# Minibinder variants against a type 1 fimbrial protein

The binder covers a patch of strands and neighbouring loops on a type 1 fimbrial protein from Gammaproteobacteria. The strands expose isoleucine, leucine and glutamine side chains, while the loops add polar and charged groups. Helices 4 and 5 of the 93-residue minibinder lie across this surface. All structures and binding effects here are computed, not measured.

Target sequence: MAFKKLALTTLFAGASCVSLNAMAAPSAEVTLQGILTNTTCEVTINGGKSVLNVGVLKTSVGEADSDFAAVNAMSSTTVEMPVTLVGCTKGENGNLIIQGITSVGNNERNLFVSDDSKTVGFMIENEANKTVTNGEKIAFNIGAENTDAQYTFKVGMATTTDAPEAGSYSAPILVAYIVD

Starting binder: SQDALVLEFLDQYEGVEEDEYKEVLTKEIVYNFFEEFIRQNGYEETDRGVFRAFTQLIQIFVRLAKERGFSAKLPSLFIGYVMEYFNEFRENQ

Folding the sequences together gives this model.
């Protein structure tokens, strides 16, 4: 069975995450879904694991020990999120697209959150080390001699406020690869 | 059911040649269908509700179009329009 069958429905039970927040140690995690179109490819996100754990960060923005250097900036503490395509048509041209819920706390639509009113969430950097805007097309072409390819994002926490609260944070993310 | 709505939509494109899809499957048609999908399935008309509808719809559409033997260009075009709808919804919040 494909790895996707379990991932999103179980992890998108946001009520469960809200319930667990009252009892669990602080955590930060991204829940993942992958979608392909017009392709013989198979997509695997995060090695087939539906949850990417970003860890627990110190929340005092601007302090010497802080993991947050400034508001609206991704923490330097990151984890990789590899997107692997296998069995593609050689020379296929397409785009990777990140979709999710973004905070209304900044205007750049690059802070992914569980609900648009949240001020703490996740930023995702492309391979050029630039944060990804929701819905942005990222060109990703299969080489003329290749059927397989990988694109690796970096994921880190960010905040729109100076004093983010300690606690558990999550965000649902869809990764799509759409061939032209 | 959600599958039934998508299957009924797909029936309209049975026999359409792949090079005709852009002429017969328009942005307006997809937007109207997605709005109906949201309404009939009780999704909230909020950022979160539309995102949930969006992710569910594209999963169902890809699966059923493939099972029915449609060219992959049909779901590719459909999903492009649904993503455009979601991004426009976000911009107008």
């Amino acid at each position: 069975m494909a790895f996707k069958k379990l991932a999103l429905t179980t992890l998108f039970a946001g009520a469960s995450c809200v319930s667990l927040n009252a009892m669990a140690a602080p955590s930060a995690e991204v829940t993942l879904q992958g979608i392909l179109t017009n392709t013989t490819c198979e997509v695997t996100i995060n090695g087939g694991k539906s949850v990417l754990n970003v860890g627990v960060l110190k929340t005092s923005v601007g302090e010497a020990d802080s993991d947050f250097a400034a508001v609206n900036a991704m923490s330097s503490t990151t984890v990789e999120m590899p997107v692997t395509l296998v069995g593609c048509t050689k020379g296929e041209n397409g785009n990777l697209i990140i979709q999710g819920i973004t905070s209304v706390g900044n205007n750049e639509r690059n802070l992914f959150v569980s609900d648009d009113s949240k001020t703490v969430g996740f930023m995702i950097e492309n391979e050029a080390n630039k944060t990804v805007t929701n819905g942005e097309k990222i060109a990703f072409n299969i080489g003329a001699e290749n059927t397989d390819a990988q694109y690796t994002f970096k994921v880190g926490m960010a905040t729109t406020t100076d004093a983010p609260e300690a606690g558990s944070y999550s965000a649902p993310i869809l990764v799509a690869y759409i061939v032209d | 059911s959600q599958d039934a709505l998508v299957l009924e939509f797909l029936d309209q494109y049975e026999g359409v040649e792949e090079d005709e899809y852009k002429e017969v499957l328009t942005k307006e048609i997809v937007y109207n269908f997605f709005e109906e999908f949201i309404r009939q399935n009780g999704y909230e008309e909020t950022d979160r509700g539309v995102f949930r509808a969006f992710t569910q719809l594209i999963q169902i559409f890809v699966r059923l179009a493939k099972e029915r033997g449609f060219s992959a260009k049909l779901p590719s075009l459909f999903i492009g329009y649904v993503m455009e709808y979601f991004n426009e919804f976000r911009e107008n919040q």

Each variant is built on, and compared with, the best design so far, called the parent sequence.

## 1. Thr55→Tyr and Ala72→Leu

Binder Thr55, in helix 4, rests on target Leu174, and Ala72, in helix 5, meets target Asn38. Should Thr55→Tyr and Ala72→Leu be adopted, the target is predicted to be held far more weakly. The parent sequence stays.

Tyr55 keeps the Leu174 contact, reaches target Gln33 and Gly34, and hydrogen-bonds to the Gln33 backbone. Leu72 touches target Asn38 and Thr39. These added contacts do not explain the loss, though one or both side chains may be too bulky to sit comfortably.

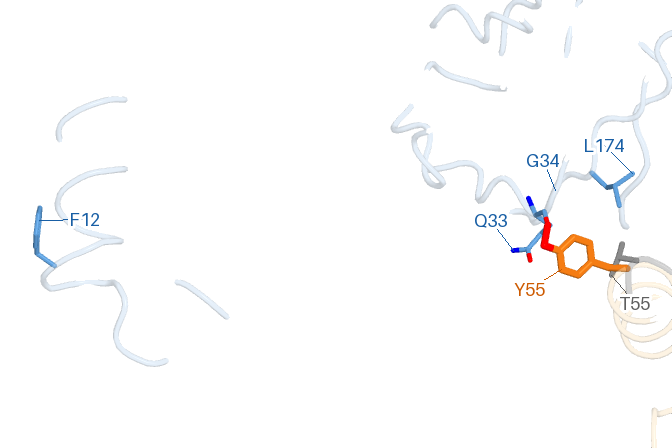
Thr55→Tyr, with the old side chain in gray, the new one in orange, and target Phe12, Gln33, Gly34 and Leu174 in blue. Throughout, dashed lines are the polar contacts of just the one model drawn; a bond that most other predictions lack is treated as absent in the text.

## 2. Phe51→Glu and Gln59→Met

In helix 4, binder Phe51 lies against target Gln99, Gly100, Ile101 and Pro172, while binder Gln59 hydrogen-bonds to target Gln33. The double mutant is classified by prediction as strongly affinity-reducing and is dropped.

The binder adopts a different pose, with Glu51 forming a salt bridge to target Arg109 and Met59 meeting target Pro172 and Ile173. Replacing a broad aromatic face with a charge plausibly removes an anchor, but the lost Gln59 hydrogen bond may also contribute.

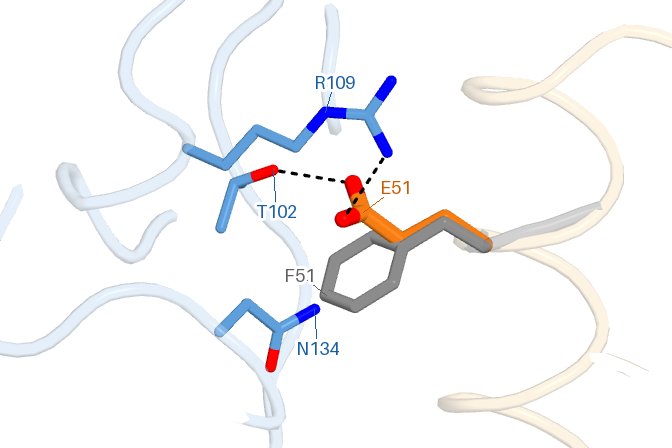
Phe51→Glu, with the old binder laid onto the new pose, near target Thr102, Arg109 and Asn134.

## 3. Arg48→Tyr

Binder Arg48, in helix 4, leans on target Ile101. Arg48→Tyr is flagged for a predicted affinity loss and is not kept.

Tyr48 retains Ile101 and adds target Pro172, while binder Phe51 trades its contact with target Gln99 for one with Ile173. The rigid ring may be nudging its neighbour out of a better position.

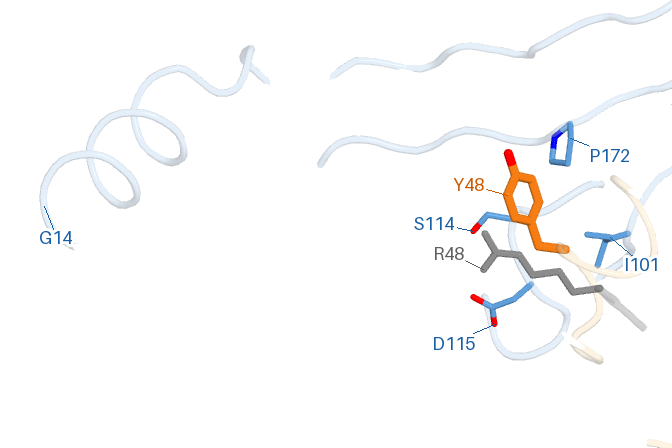
Arg48→Tyr near target Ile101, Ser114, Asp115 and Pro172.

## 4. Met83→Leu

Binder Met83 extends from helix 5 to target Ile97, Gln99 and Ile178. The binder with Met83→Leu is a predicted hit comparable to the parent sequence, which is retained.

Leu83 keeps only the Gln99 contact. A shorter hydrophobic side chain appears sufficient, even without methionine's reach to the two isoleucines.

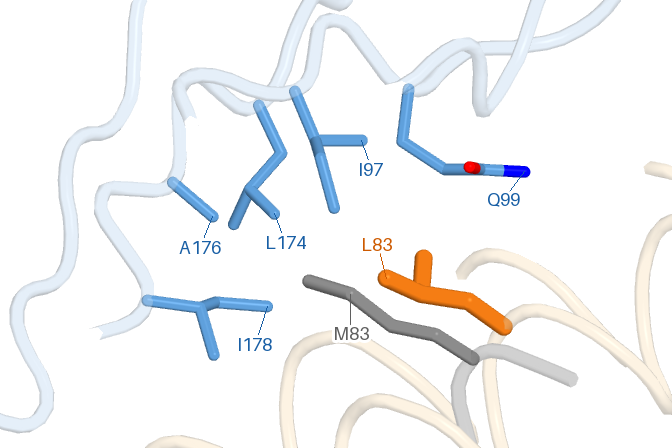
Met83→Leu among target Ile97, Gln99, Leu174, Ala176 and Ile178.

## 5. Ile58→Val and Asn87→Leu

Binder Ile58, in helix 4, sits against target Ile35 and Leu174. Asn87, in helix 5, only grazes target Gln99, Arg109, Asn134 and Gly135. The model suggests that these mutations leave affinity far lower than before, so neither is kept.

Val58 makes only faint contact with target Ile35 and Thr37, while Leu87 settles against target Asn134 and Gly135. Thinner hydrophobic packing at 58 and a nonpolar group in polar surroundings at 87 are both plausible costs, and this variant cannot separate them.

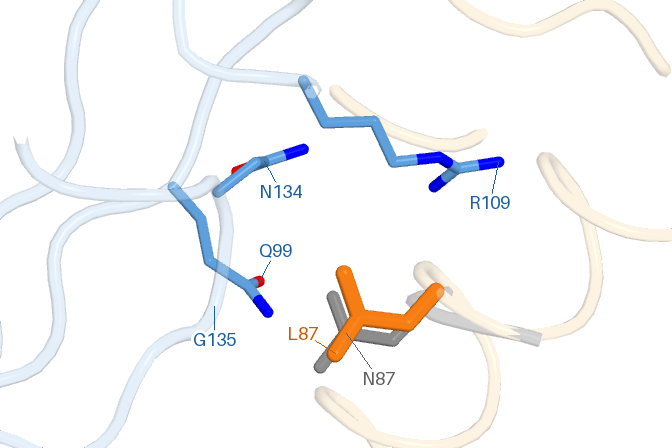
Asn87→Leu beside target Gln99, Arg109, Asn134 and Gly135.

## 6. Ser76→Thr and Met83→His

In helix 5, binder Ser76 hydrogen-bonds to the backbone of target Val179, and Met83 covers target Ile97, Gln99 and Ile178. The computed outcome is a binder likely far looser than the parent sequence, and it is set aside.

The model cannot place this variant reliably, leaving no new contacts to interpret. Threonine's extra methyl might crowd the target backbone, or histidine might be too polar for the patch beside Ile97.

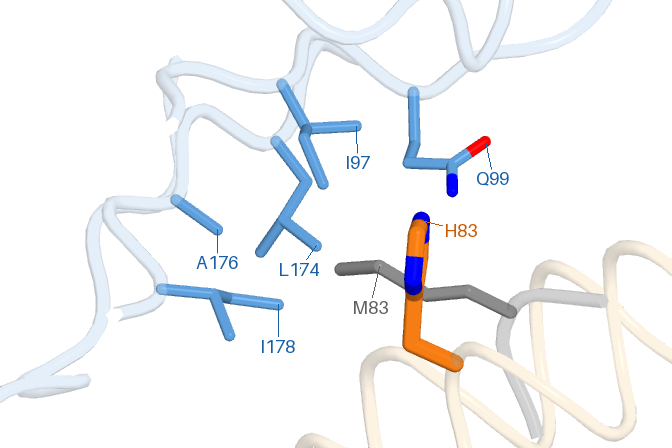
Met83→His with target Ile97, Gln99, Leu174, Ala176 and Ile178.

## 7. Arg90→Gln and Gln93→Asn

Binder Arg90, in helix 5, hydrogen-bonds to target Thr102 but lies close to another positive charge, target Arg109. The binder's terminal Gln93 has no stable contact. With both mutations adopted, the target is expected to be held more tightly, and this variant becomes the parent sequence.

Gln90 hydrogen-bonds to the backbone of target Gly100 and Thr102, while Asn93 just brushes target Asp116. Relief of charge repulsion with hydrogen bonding preserved is a reasonable explanation, although neither mutation is tested alone.

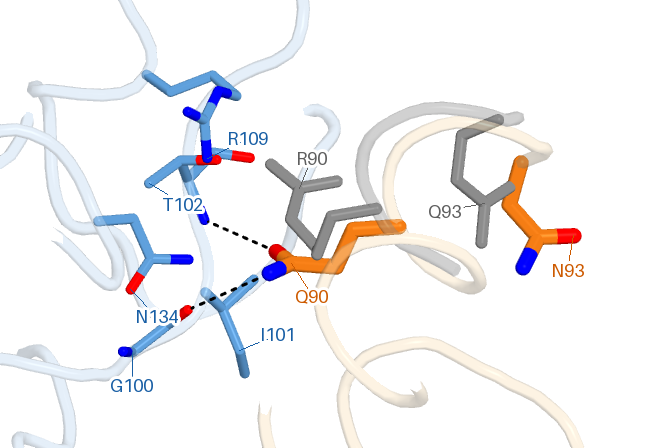
Arg90→Gln and Gln93→Asn, with target Gly100, Ile101, Thr102, Arg109 and Asn134.

## 8. Phe86→Ile and Gln90→Phe

Binder Phe86, in helix 5, rests on target Gly100, in the same loop whose backbone binder Gln90 engages. This mutant falls in the class predicted to reduce affinity sharply, and the parent sequence stands.

Ile86 scarcely reaches target Gln99, and Phe90 only skims target Gly100, Arg109 and Asn134. The loop loses both a flat ring against its glycine and a hydrogen-bond partner, and either loss could matter.

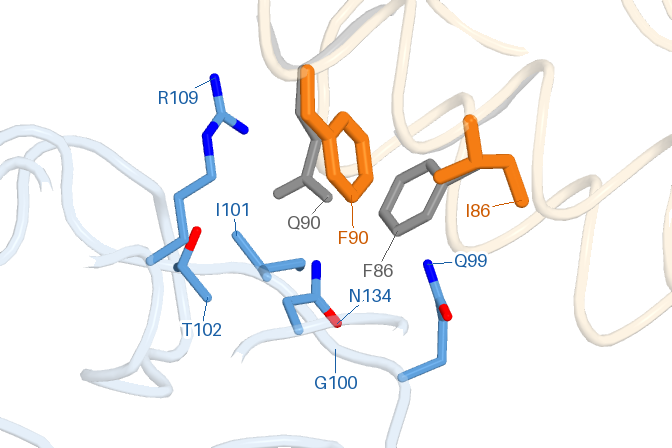
Phe86→Ile and Gln90→Phe near target Gln99, Gly100, Thr102, Arg109 and Asn134.

## 9. Tyr81→Lys

Binder Tyr81 is in helix 5 but makes no persistent contact with the target. The prediction flags Tyr81→Lys as probably having no effect on affinity, and tyrosine stays.

Lys81 does not engage the target either, which likely explains why such different chemistry is tolerated.

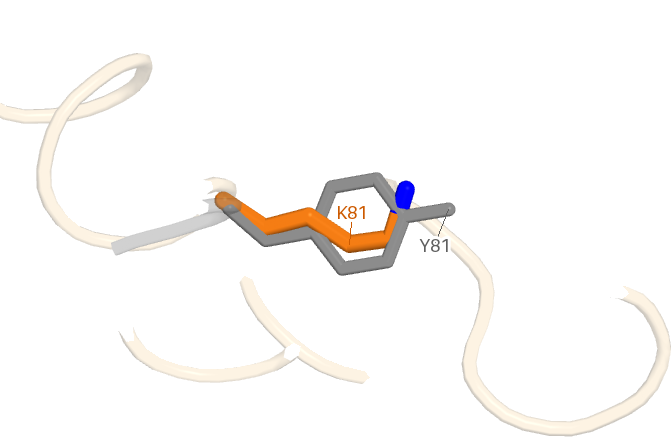
Tyr81→Lys, with no target residue close enough to be drawn.

## 10. Ile79→Met

In the current parent sequence, Ile79 of helix 5 contacts target Ile178. The binder with Ile79→Met is modelled as a hit of similar strength, so isoleucine is retained.

Met79 spans target Ile35, Thr37 and Ile178. Both hydrophobic side chains seem to serve, and the wider reach brings no evident benefit.

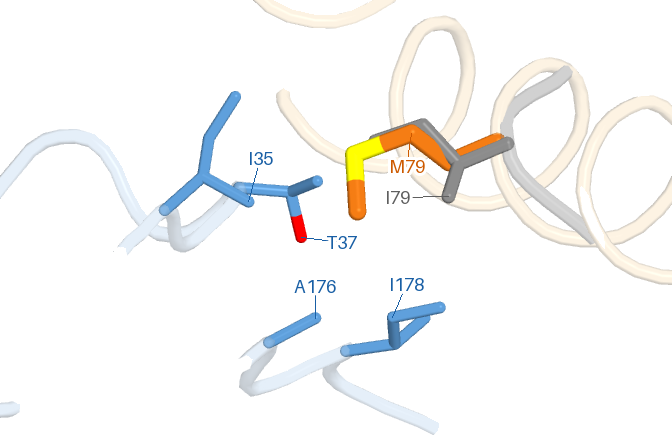
Ile79→Met beside target Ile35, Thr37, Ala176 and Ile178.

## 11. Lys73→Val and Met83→Gln

Binder Lys73, in helix 5, lies against target Asp180, and Met83 now contacts target Ile97 and Gln99. According to the model, the two mutations leave affinity much lower than before. Both are discarded.

Val73 hardly reaches Asp180. Gln83 keeps Ile97 and hydrogen-bonds to Gln99, while binder Gln90 loses its bond to the target Gly100 backbone. Lost charge attraction at 73 and the cost of burying an amide at 83 may both contribute.

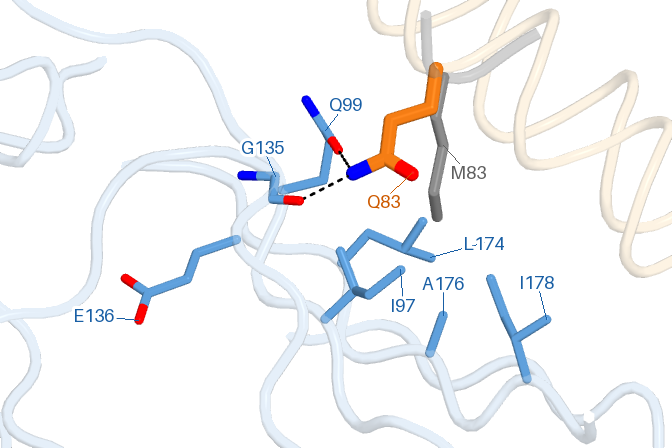
Met83→Gln among target Ile97, Gln99, Leu174, Ala176 and Ile178.

## 12. Lys73→Glu

Binder Lys73, next to target Asp180, is now mutated alone. The variant is logged with a prediction of looser binding than the parent sequence and is not carried forward.

Glu73 finds no lasting partner, and binder Pro75 loses contact with target Thr37. Reversing the charge probably turns attraction to Asp180 into repulsion, loosening this end of helix 5.

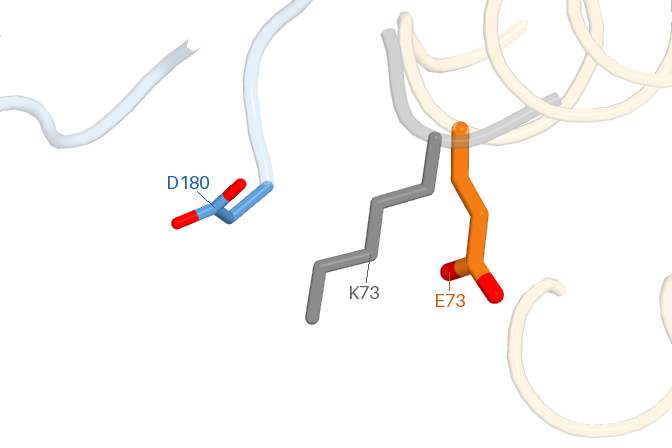
Lys73→Glu and target Asp180.

## 13. Asn93→Tyr

Asn93, at the binder's tail, lightly touches target Asp116. Should Asn93→Tyr be adopted, the target is predicted to be held about equally tightly. Asparagine stays.

Tyr93 makes the same glancing contact. This tolerance hints that position 90 mattered more in variant 7, without proving it.

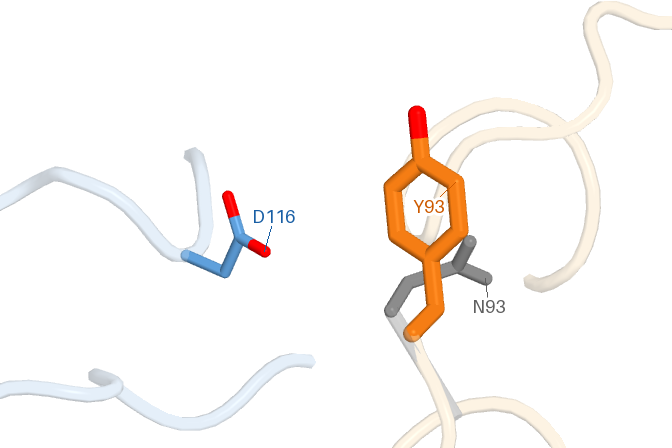
Asn93→Tyr and target Asp116.

## 14. Ser76→Phe

Binder Ser76 hydrogen-bonds to target Thr37 and to the backbone of target Val179. The computed classification for Ser76→Phe is strongly affinity-reducing, and serine is kept.

Phe76 lies against target Ile178, Val179 and Asp180 but has no hydroxyl for either bond. Binder Lys66, Pro75 and Asn87 also lose interactions with target Thr39, Thr37 and Gln99, respectively. The ring likely props the helices away from a surface that serine can approach closely.

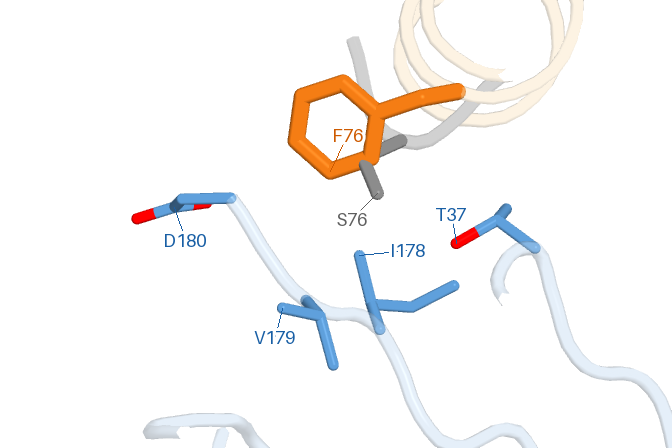
Ser76→Phe beside target Thr37, Ile178, Val179 and Asp180.

## 15. Asp47→Thr

Binder Asp47, in helix 4, touches target Asp116, bringing two negative charges together. Asp47→Thr is flagged for a predicted affinity gain and enters the parent sequence.

Thr47 hydrogen-bonds to Asp116 and contacts target Ile101. Elsewhere, binder Asn87 switches its hydrogen bond from target Gln99 to Asn134, and binder Thr55 leaves target Leu174. The gain probably comes from replacing a repelled carboxylate with a hydroxyl donor and a small nonpolar surface.

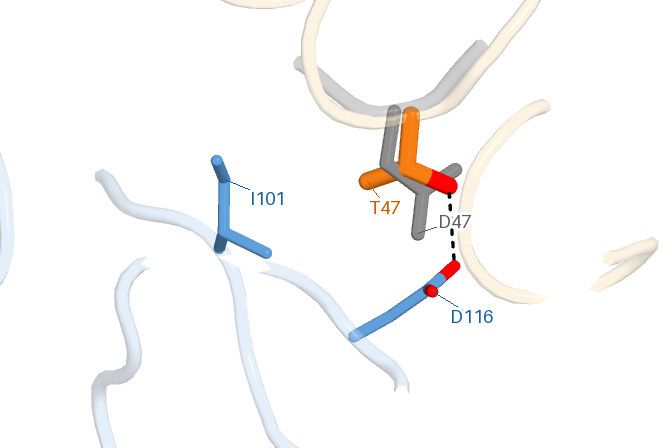
Asp47→Thr beside target Ile101 and Asp116.

## The final design and what the target favors

Variant 15 is the best design, carrying Asp47→Thr, Arg90→Gln and Gln93→Asn. Its predicted binding is far better than that of the start, and its interface is modelled with confidence.

Final binder: SQDALVLEFLDQYEGVEEDEYKEVLTKEIVYNFFEEFIRQNGYEETTRGVFRAFTQLIQIFVRLAKERGFSAKLPSLFIGYVMEYFNEFQENN

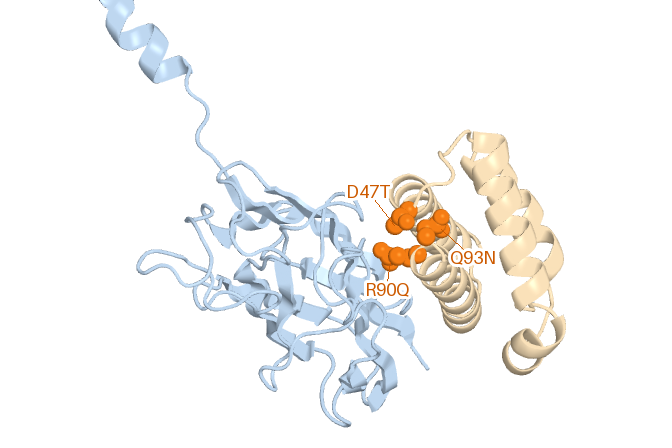
The whole final complex, with the target in pale blue, the binder in pale orange, and side chains that differ from the start as orange spheres.

The predictions favor a hydrophobic centre on the binder. Phe51, Phe54 and Phe86 cover the region around target Gln99 and Gly100, while binder Ile58, Ile79 and Met83 meet the strand isoleucines. Methionine also serves at 79, and leucine at 83. The case against smaller or more polar residues at 51, 58, 83 and 86 rests on paired mutations, and Phe54 is untested.

Around that centre, the predictions favor neutral hydrogen-bonding residues: threonine at 47 for target Asp116, glutamine at 90 for the backbone of target Gly100 and Thr102, and a small serine at 76 for the target Val179 backbone. Lysine suits position 73, opposite target Asp180, while binder positions 81 and 93 tolerate the changes tried. The predictions argue against like charges facing target Arg109, Asp116 or Asp180, and against aromatic rings at binder positions 48 and 76, even where a larger side chain touches more of the target.